An antibody Fv against a Nocardioides DNA-binding protein

The binder covered a long loop of the target, a DNA-binding protein from Nocardioides, together with a mostly hydrophobic patch beside it. All structures and binding changes described here were computed, and none was measured in the lab.

Target: MSESGWITQREAARLLGVHPSLIPKMLRRGDLTSRGLQPSLSRADVLELAAARTAAGAEREDRRTAPPRSTQPPDGQHEWLRAPAAAAVLGCTTIALQGRCARGQVPYTVHDGRRWFRLDLLELQVRARVAEERRRVGSSALSPSST

Starting Fv: VH: EVQLVQSGAEVKKPGASVKVSCKASGYNFLISRIYWVRQAPGQGLEWIGEILPADDYTNFNEKFKSRATLTVDTSTSTAYLELSSLRSEDTAVYYCARNPADGYWGQGTLVTVSS VL: DIQMTQSPSSLSASVGDRVTITCKASQNVRSLLAWFQQKPGKAPKGLIRSASILQSGVPSRFSGSGSGTDFTLTISSLQPEDFATYYCQQFSNYPFTFGQGTKVEIK

In silico complex, binder last:
């Protein structure tokens, strides 16, 4: 851990709580400035950005407490997920999930203008994919060796 | 093996706030809703609201919406209910429960509001 | 809000009796109804979900039936450990309201 006023991109990502691949994007956007030497980033600037991002998150949370449109899932019995959590369960990105929904490959319910995903149906898809993968691996392992 | 362990009893004065914790273990905390329910002494059960940790969405019984806040800390698998502007009628045992209503409830937290 | 009305509010019964508790919703709740058991000083325990599906570890003497607005919990042969208060709760429409409870006491 460097105690200097300058840190690496890896350390900056750690302090910001983001993946290292985002640091180049922040640099291109001007959120951070690099010097020509390694370590290339200012610790003070990174900590200031981290504080600003935390404050912005708190402001969004405060606005979410305003008298609102309801964001209610279809019922209280099933576990209903929105797209980010549903994508995580399926092991894909939210953009990929969007495409799979458009192709009719992932079941969902539209409720109050939003897509909702039942966890049990998503887990069935994961199990089916795992079972298909086992059949392919098992079939490959049982394939006649070309001797 | 699913466990929901709540914080200890609290005594508060009217107008104060209380924050009750509910530490979950034995299941995937992120993808199951946590319900909050209360029971005044000698009374029935009242649904307060819910939170899904993964998507951070919340829903409330309108009775509590202006005074209740539901949050989670995913690093500790802990859910929180904060109830502000307490009144004597808020004296109750407060329960957390896992969604769906599958029989896993916290042990309850008695909150007493008295002058 | 959907009102959930249980009948009776209380009853006295002997070990071995058949006990029937009803729950009536003010609006159609489909089959999205659960039954809970609560003993004094304890948290509620889930018995039945989806109107008729027995939760894991619940004895087979418990059963649930109904859909729409009229639901029934039945204990076919009451045991000493079944003296408790029973609640229904609907999960169809927000807020997810409970019935007022039915206290089952030993005669």
């Amino acid at each position: 851990m460097s105690e200097s006023g300058w840190i690496t991109q890896r350390e900056a990502a750690r302090l910001l709580g983001v993946h290292p691949s985002l640091i180049p994007k922040m640099l291109r956007r001007g959120d951070l400035t690099s010097r020509g030497l390694q370590p290339s980033l200012s610790r003070a600037d990174v900590l200031e950005l981290a504080a600003a991002r935390t404050a912005a998150g708190a402001e969004r949370e405060d606005r979410r407490t305003a008298p609102p449109r309801s964001t209610q899932p279809p019922d209280g019995q099933h576990e209903w997920l929105r797209a980010p959590a549903a994508a995580a369960v399926l092991g894909c990105t939210t953009i990929a999930l969007q495409g799979r929904c458009a192709r009719g490959q992932v079941p969902y319910t539209v409720h109050d203008g939003r897509r909702w995903f039942r966890l049990d149906l998503l887990e069935l898809q994961v199990r089916a994919r795992v079972a298909e993968e086992r059949r392919r691996v098992g079939s490959s392992a049982l394939s006649p060796s070309s001797t | 093996e699913v466990q929901l362990v709540q914080s200890g009893a609290e005594v508060k004065k009217p107008g104060a706030s209380v924050k009750v914790s509910c530490k979950a273990s034995g299941y995937n905390f992120l993808i199951s809703r946590i319900y909050w329910v209360r029971q005044a002494p000698g009374q029935g059960l009242e649904w307060i609201g819910e939170i899904l940790p993964a998507d951070d969405y919340t829903n409330f019984n309108e009775k509590f919406k202006s005074r209740a806040t539901l949050t989670v800390d995913t690093s500790t698998s802990t859910a929180y209910l904060e109830l502000s502007s307490l009144r004597s009628e808020d004296t109750a045992v407060y329960y957390c429960a896992r969604n769906p209503a599958d029989g896993y409830w916290g042990q309850g937290t008695l909150v007493t509001v008295s002058s | 809000d959907i009102q959930m009305t249980q009948s009776p509010s209380s009853l006295s019964a002997s070990v071995g009796d058949r006990v029937t508790i009803t729950c009536k919703a003010s609006q159609n709740v489909r089959s999205l109804l659960a039954w809970f058991q609560q003993k004094p000083g304890k948290a509620p325990k889930g018995l039945i979900r989806s109107a008729s599906i027995l939760q894991s570890g619940v004895p087979s003497r418990f059963s649930g039936s109904g859909s729409g607005t009229d639901f029934t919990l039945t204990i076919s042969s009451l045991q000493p450990e079944d003296f408790a208060t029973y609640y229904c709760q609907q999960f169809s429409n927000y807020p997810f309201t409970f019935g007022q409870g039915t206290k089952v006491e030993i005669k």

The loop ran from target T71 to R82, and the patch included target V89 and L119 on helices and W116 on a strand. Numbering is sequential along each chain rather than by an antibody scheme, and binder residues are marked heavy or light. Each design was built on, and compared with, the best one so far, called the working design.

Design 1. Heavy D55→G, heavy N59→D and light S31→G were made together. In CDR-H2, heavy D55 had lain against target R82 and hydrogen-bonded to its backbone, while heavy N59 had rested on target Q72. Light S31 had only grazed target Q77. Predicted binding was judged far worse than that of the starting Fv. No reliable complex emerged, so although weakened CDR-H2 contacts were a possible cause, no single mutation could be blamed.

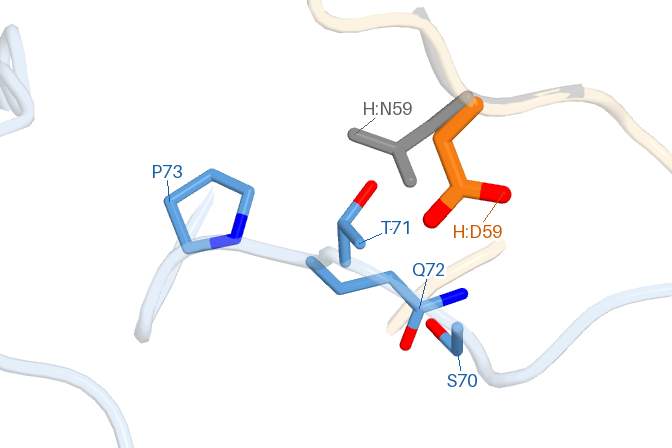
Heavy N59→D, overlaid on the earlier pose near target S70 to P73, with the old side chain gray, the new one orange and target residues blue. Each close-up shows one of several predicted models, with close polar atoms joined by dashes; the text goes by what most predictions agree on, which may be fewer bonds.

Design 2. This combined heavy P100→V, light R49→K and light F91→L. Heavy P100 (CDR-H3) had skimmed target G76, and light R49 (framework) had made no lasting contact. Light F91 (CDR-L3) had packed against target G76 and Q77, with a backbone-to-backbone hydrogen bond to G76. The modelled affinity was higher, and all three mutations were carried forward. Light L91 kept the phenylalanine's contacts, suggesting that the ring was unnecessary. Heavy V100 packed against target Q77, light K49 just reached it, and heavy S32 gained a hydrogen bond to target E79. A closer fit around the loop may have helped.

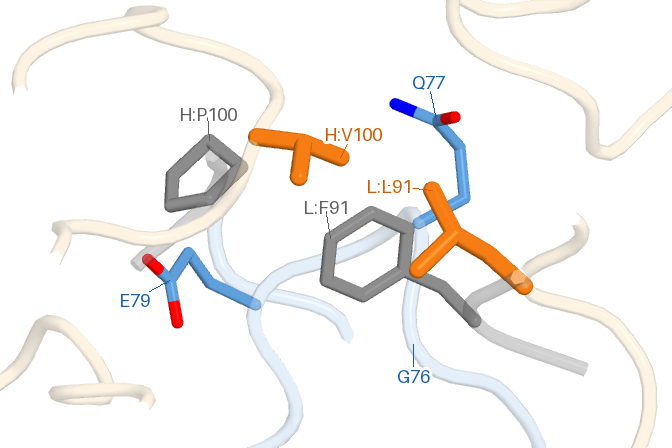
Light F91→L and heavy P100→V with target G76, Q77 and E79.

Design 3. The mutations were heavy R33→N, heavy T58→L and light L91→N. Heavy R33 (CDR-H1) had lain on target G76 and hydrogen-bonded to target D75, H78 and E79, in each case through a backbone. Light L91 had held target G76 and Q77, and heavy T58 had been free of steady contacts. This variant was predicted to bind far more loosely, with no dependable pose. Asparagine lacks both the reach of arginine and the nonpolar surface of leucine, and either loss could have mattered.

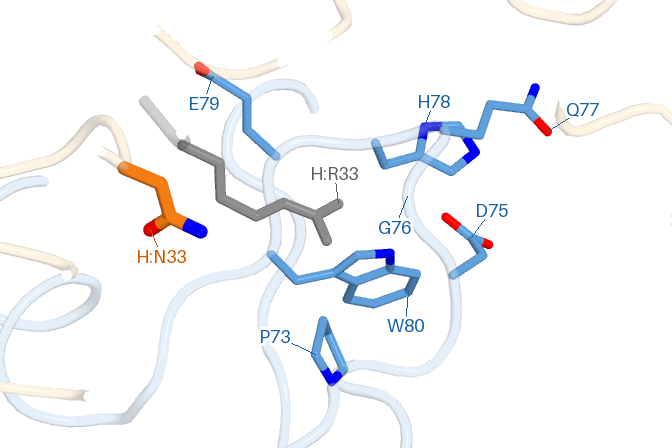
Heavy R33→N with target P73 and D75 to W80.

Design 4. Heavy Y35→G, E50→N and N99→D were combined. Heavy Y35 had hydrogen-bonded to the backbone of target G76, heavy E50 had brushed target P73, and heavy N99 had packed against and hydrogen-bonded to target E79. The mutations made the binder far less sticky in the prediction, and its position on the target was uncertain. Plausibly, removing the tyrosine left a cavity, or the new aspartate repelled target E79.

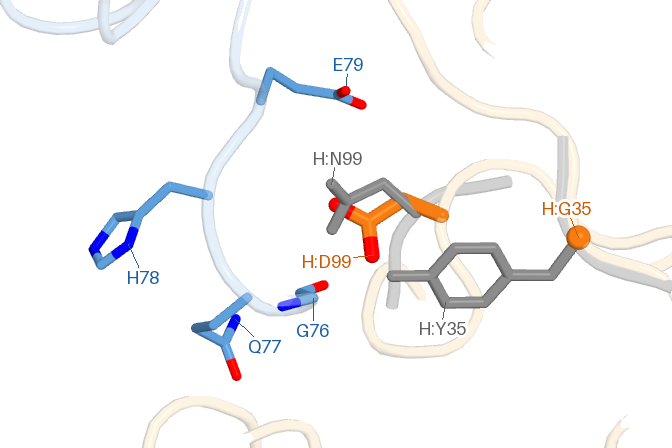
Heavy N99→D and Y35→G, overlaid on the earlier pose near target G76 to E79.

Design 5. This introduced heavy D56→G, heavy Y57→D and light L32→H. Heavy D56 had had no steady partner, whereas heavy Y57 had packed against target P73 and W116 and hydrogen-bonded to the backbone of target W80. Light L32 (CDR-L1) had rested on target D75 and Q77. Computed binding was judged better, and this became the working design. Light H32 kept the packing and added hydrogen bonds to both residues, as might be expected of a polar ring facing polar side chains. Heavy G56 stayed clear of the target, and heavy D57 only grazed target R82. Heavy R33 shifted from target D75 and G76 toward E79 and the W80 backbone, while heavy S32 lost its bond to target E79. The histidine was a likely contributor, but it was never tested alone.

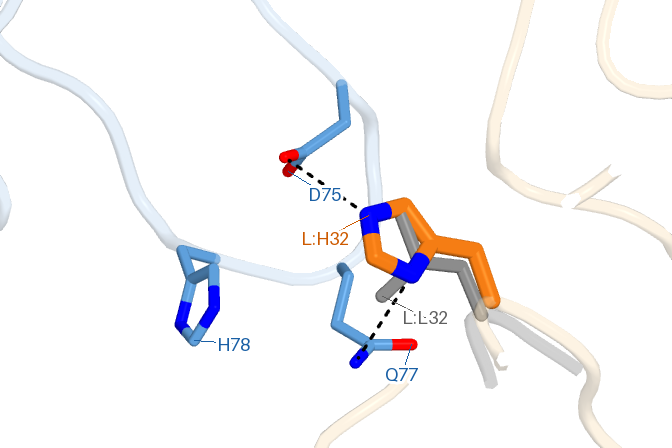
Light L32→H with target D75, Q77 and H78.

Design 6. The mutations were heavy L52→G, heavy D57→G and light S50→N. Heavy L52 had packed against target L81, heavy D57 had skimmed target R82, and light S50 (CDR-L2) had hydrogen-bonded to target Q77. The predicted affinity was far lower. Neither glycine held a contact, and light N50 lay against target Q77 without the hydrogen bond. Heavy I31 also left target V89, and light H32 lost its bond to target D75. Uncovering the hydrophobic target L81 may have loosened the wider interface.

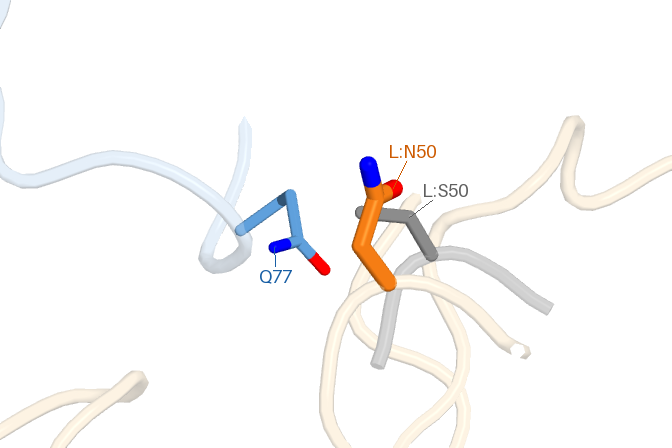
Light S50→N with target Q77.

Design 7. Heavy G103→A was made alone, at a CDR-H3 position with no steady target contact. The variant was predicted to bind about as tightly as the working design, which was retained. The alanine also stayed away from the target. Heavy N99 lost its hydrogen bond to target E79, suggesting that this bond contributed little.

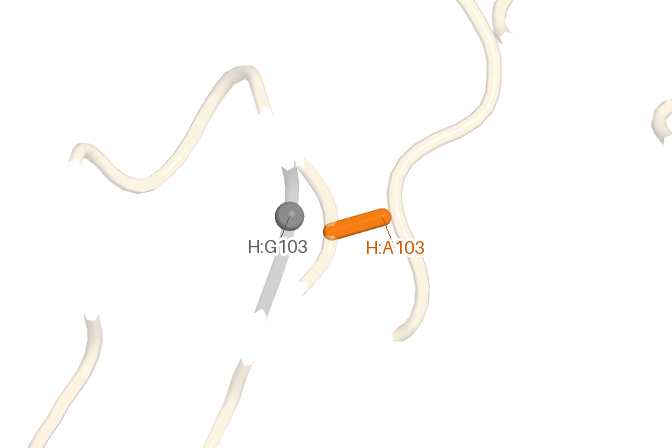
Heavy G103→A, with no target residue close enough to be drawn.

Design 8. Heavy I31→K replaced a CDR-H1 residue that had packed against target V89 and L119. The mutation made the binder less sticky in the model and was dropped. The lysine still lay on target L119 and formed a salt bridge with target E123, but it lost V89. An exposed ion pair was apparently a poor trade for a branched, nonpolar side chain on this patch.

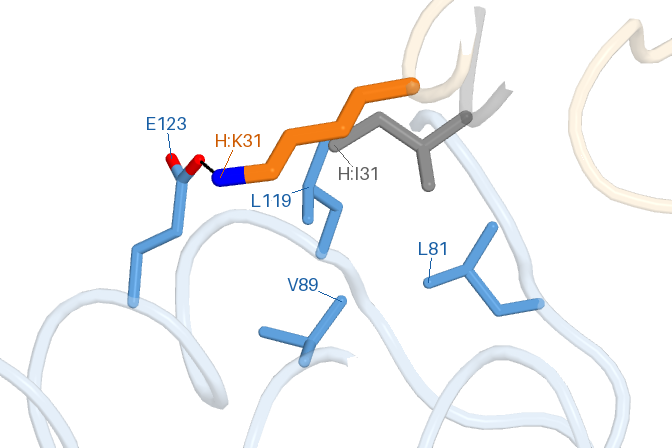
Heavy I31→K with target L81, V89, L119 and E123.

Design 9. Heavy R33→H, Y35→M and D55→T were combined. Heavy R33 had engaged target E79 through a salt bridge, packing and a backbone hydrogen bond, and had also bonded to the target W80 backbone. Heavy Y35 and D55 had by now only brushed target G76 and R82, respectively. Predicted binding was judged far worse, and no reliable pose was found. Histidine, shorter than arginine and mostly neutral, was the likeliest cause, since the other two positions had had little contact to lose.

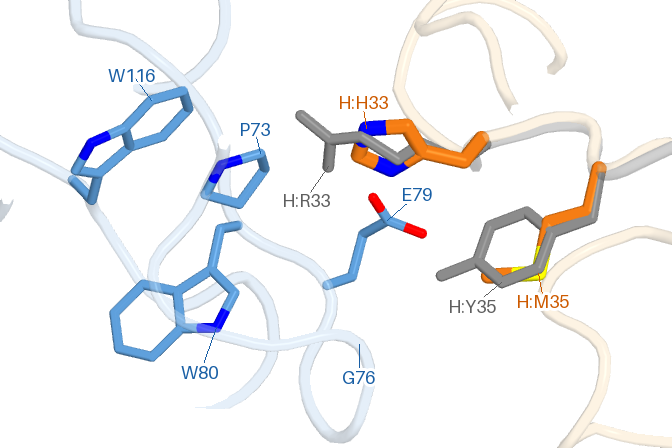
Heavy R33→H and Y35→M, overlaid on the earlier pose near target P73, G76, E79, W80 and W116.

Design 10. Heavy R33→G removed the side chain that had held target E79 and W80, with nothing else changed. The computed affinity was far lower, and the Fv could not be placed with confidence. Because the mutation stood alone, it suggested that the arginine anchored the loop, and that its loss could have been enough to explain designs 3 and 9.

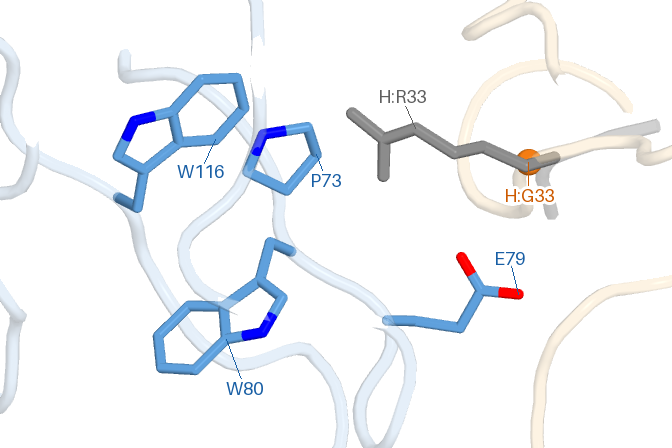
Heavy R33→G with target P73, E79, W80 and W116.

Design 11. This combined heavy R33→K, light L91→V and light F96→Y. Heavy R33 had bound target E79 and W80. In CDR-L3, light L91 had held target G76, and light F96 had packed against target D75 and G76. The variant was predicted to bind far more loosely and gave no trustworthy pose. Lysine keeps the charge but lacks arginine's flat group of hydrogen-bond donors. That may have mattered, although the light-chain mutations could also have disturbed the fit around target G76.

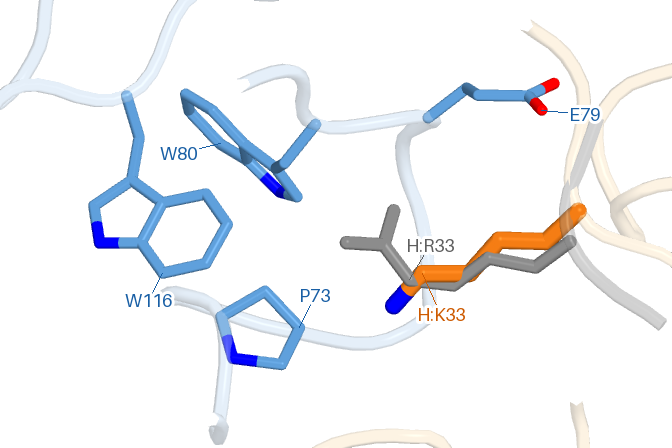
Heavy R33→K with target P73, E79, W80 and W116.

Design 12. The mutations were heavy I31→V, light S92→R and light Y94→N. Heavy I31 had rested on target V89 and L119, light S92 had skimmed target P74 and D75, and light Y94 had packed against target Q72 and P73. Together they made the binder far less sticky in the prediction. Heavy V31 touched target L81 and L119 but not V89, light R92 remained at the margin, and light N94 kept only target Q72. Lost nonpolar packing, including the aromatic ring against proline, probably outweighed new light-chain contacts with target Q77.

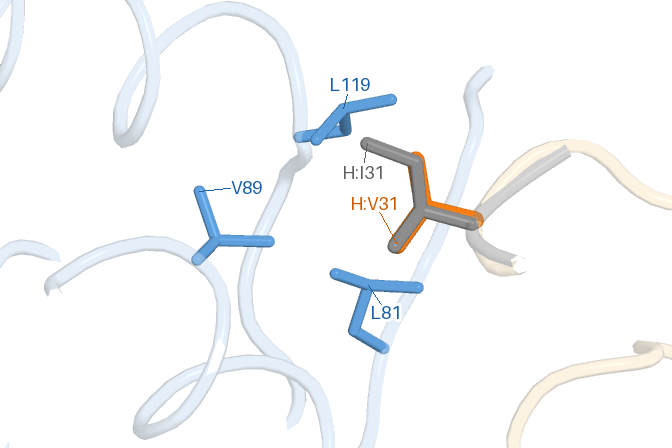
Heavy I31→V with target L81, V89 and L119, the old binder overlaid on the new pose.

Design 13. Heavy S32→R was made alone, at a CDR-H1 position that had only brushed target E79. Modelled binding was judged better, and the mutation was carried forward. The arginine formed a salt bridge with target E79, alongside that of heavy R33. Its length and positive charge probably let it engage a carboxylate that the serine had hardly reached.

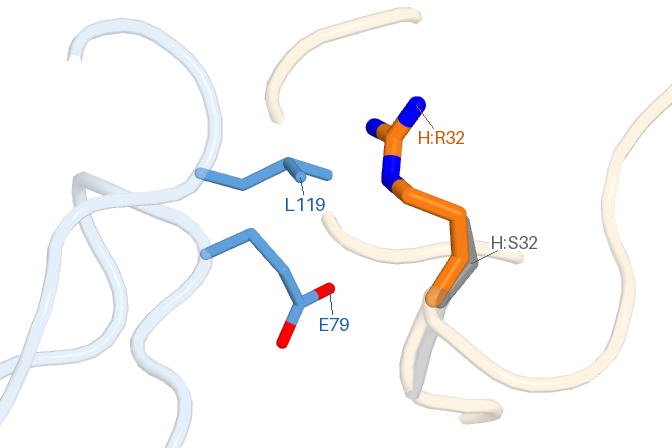
Heavy S32→R with target E79 and L119.

Design 14. This introduced heavy D57→N, heavy N99→Y and light Y94→D. Heavy D57 had grazed target T71, heavy N99 had been in slight contact with target G76, H78 and E79, and light Y94 had packed against target Q72 and P73. The predicted affinity was far lower. Heavy N57 hydrogen-bonded to the target T71 backbone and light D94 to target Q72, while heavy Y99 made no steady contact. As in design 12, the packing on target P73 was lost, and new polar bonds seemingly did not compensate, though the bulky heavy Y99 may have shared the blame.

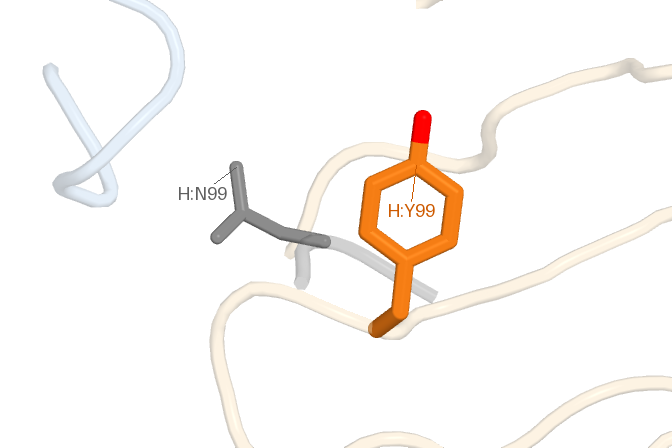
Heavy N99→Y, the old binder overlaid on the new pose, with no target residue close enough to be drawn.

Design 15. Heavy L52→Y, D55→P and T58→S all lay in CDR-H2. Heavy L52 had packed against target L81, while heavy D55 and T58 had just reached target R82 and T71, respectively. The variant was predicted to bind far more loosely. Heavy Y52 lay against target P73 instead of L81, heavy P55 still skimmed target R82, and heavy S58 made a backbone hydrogen bond to target T71. Heavy R33 traded its bond to target W80 for bonds to the D75 and H78 backbones. As in design 6, leaving target L81 may have been costly, and the proline could also have strained the CDR.

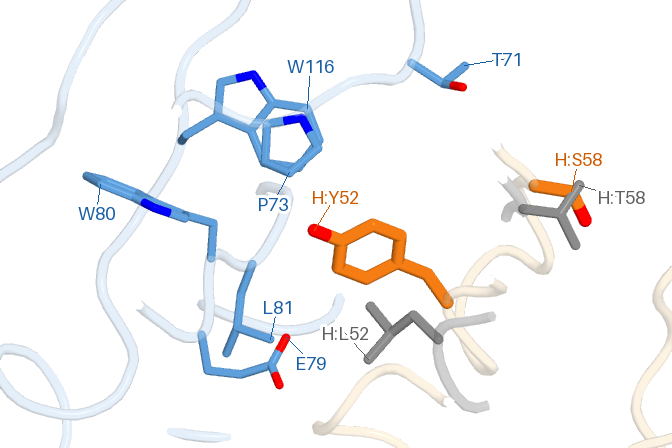
Heavy L52→Y and T58→S with target T71, P73, E79, W80, L81 and W116.

Design 16. Heavy R32→H, R33→N and D57→Y were combined. Both arginines had formed salt bridges with target E79, heavy R33 had also bonded to the target W80 backbone, and heavy D57 had grazed target T71. The binder became far less sticky in the model. Heavy Y57 packed against target P73, R82 and W116 and took up the bond to W80. Heavy H32 hydrogen-bonded to target E79 and packed against it and L119, but heavy N33 made only glancing contact. Both salt bridges were gone and heavy D102 sat near the like-charged target E79, which probably outweighed the restored tyrosine.

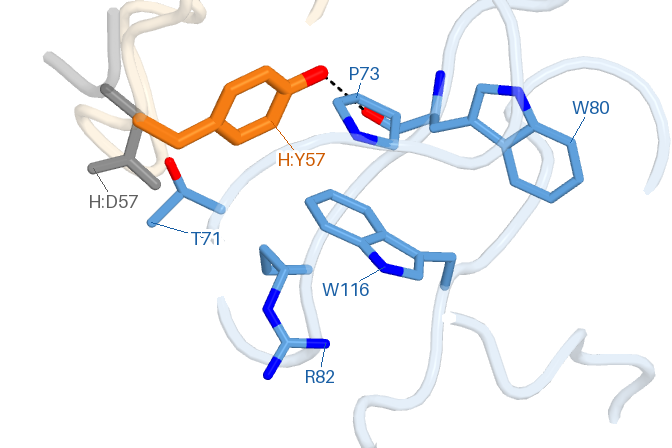
Heavy D57→Y with target T71, P73, W80, R82 and W116.

The best design overall was design 13, which had a confidently modelled interface and far better predicted binding than the start. It carried heavy S32→R, D56→G, Y57→D and P100→V, with light L32→H, R49→K and F91→L.

Final Fv: VH: EVQLVQSGAEVKKPGASVKVSCKASGYNFLIRRIYWVRQAPGQGLEWIGEILPADGDTNFNEKFKSRATLTVDTSTSTAYLELSSLRSEDTAVYYCARNVADGYWGQGTLVTVSS VL: DIQMTQSPSSLSASVGDRVTITCKASQNVRSHLAWFQQKPGKAPKGLIKSASILQSGVPSRFSGSGSGTDFTLTISSLQPEDFATYYCQQLSNYPFTFGQGTKVEIK

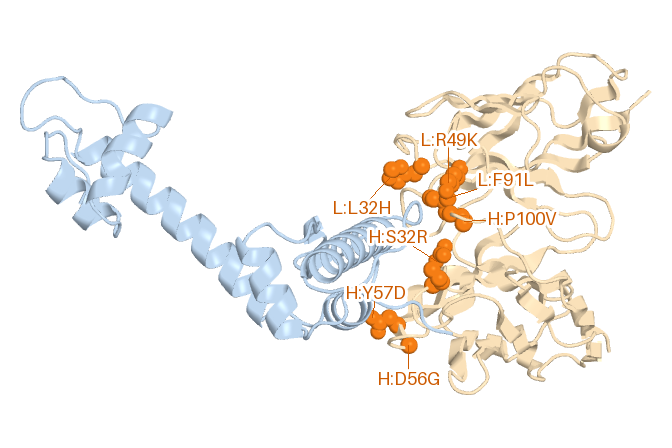
The whole final complex, with the target pale blue, the binder pale orange and side chains that differ from the start as orange spheres.

The predictions favored, above all, positive charge at target E79. Arginine at heavy 33 appeared to be the anchor, and a second arginine at heavy 32 improved on it. On the hydrophobic patch they favored aliphatic side chains, with isoleucine at heavy 31 for target V89 and L119 and leucine at heavy 52 for target L81.

Along the rest of the loop, the favored design placed light H32 and S50 as hydrogen-bonding partners for target D75 and Q77, light L91 and F96 around target G76, light Y94 against target Q72 and P73, and heavy N59 on target Q72. These choices, like that at heavy 52, rested on combined mutations and were less certain. The predictions argued against replacing heavy R33, putting lysine at heavy 31, leaving acidic residues unbalanced near target E79, and giving up nonpolar packing for polar bonds at the edge of the site.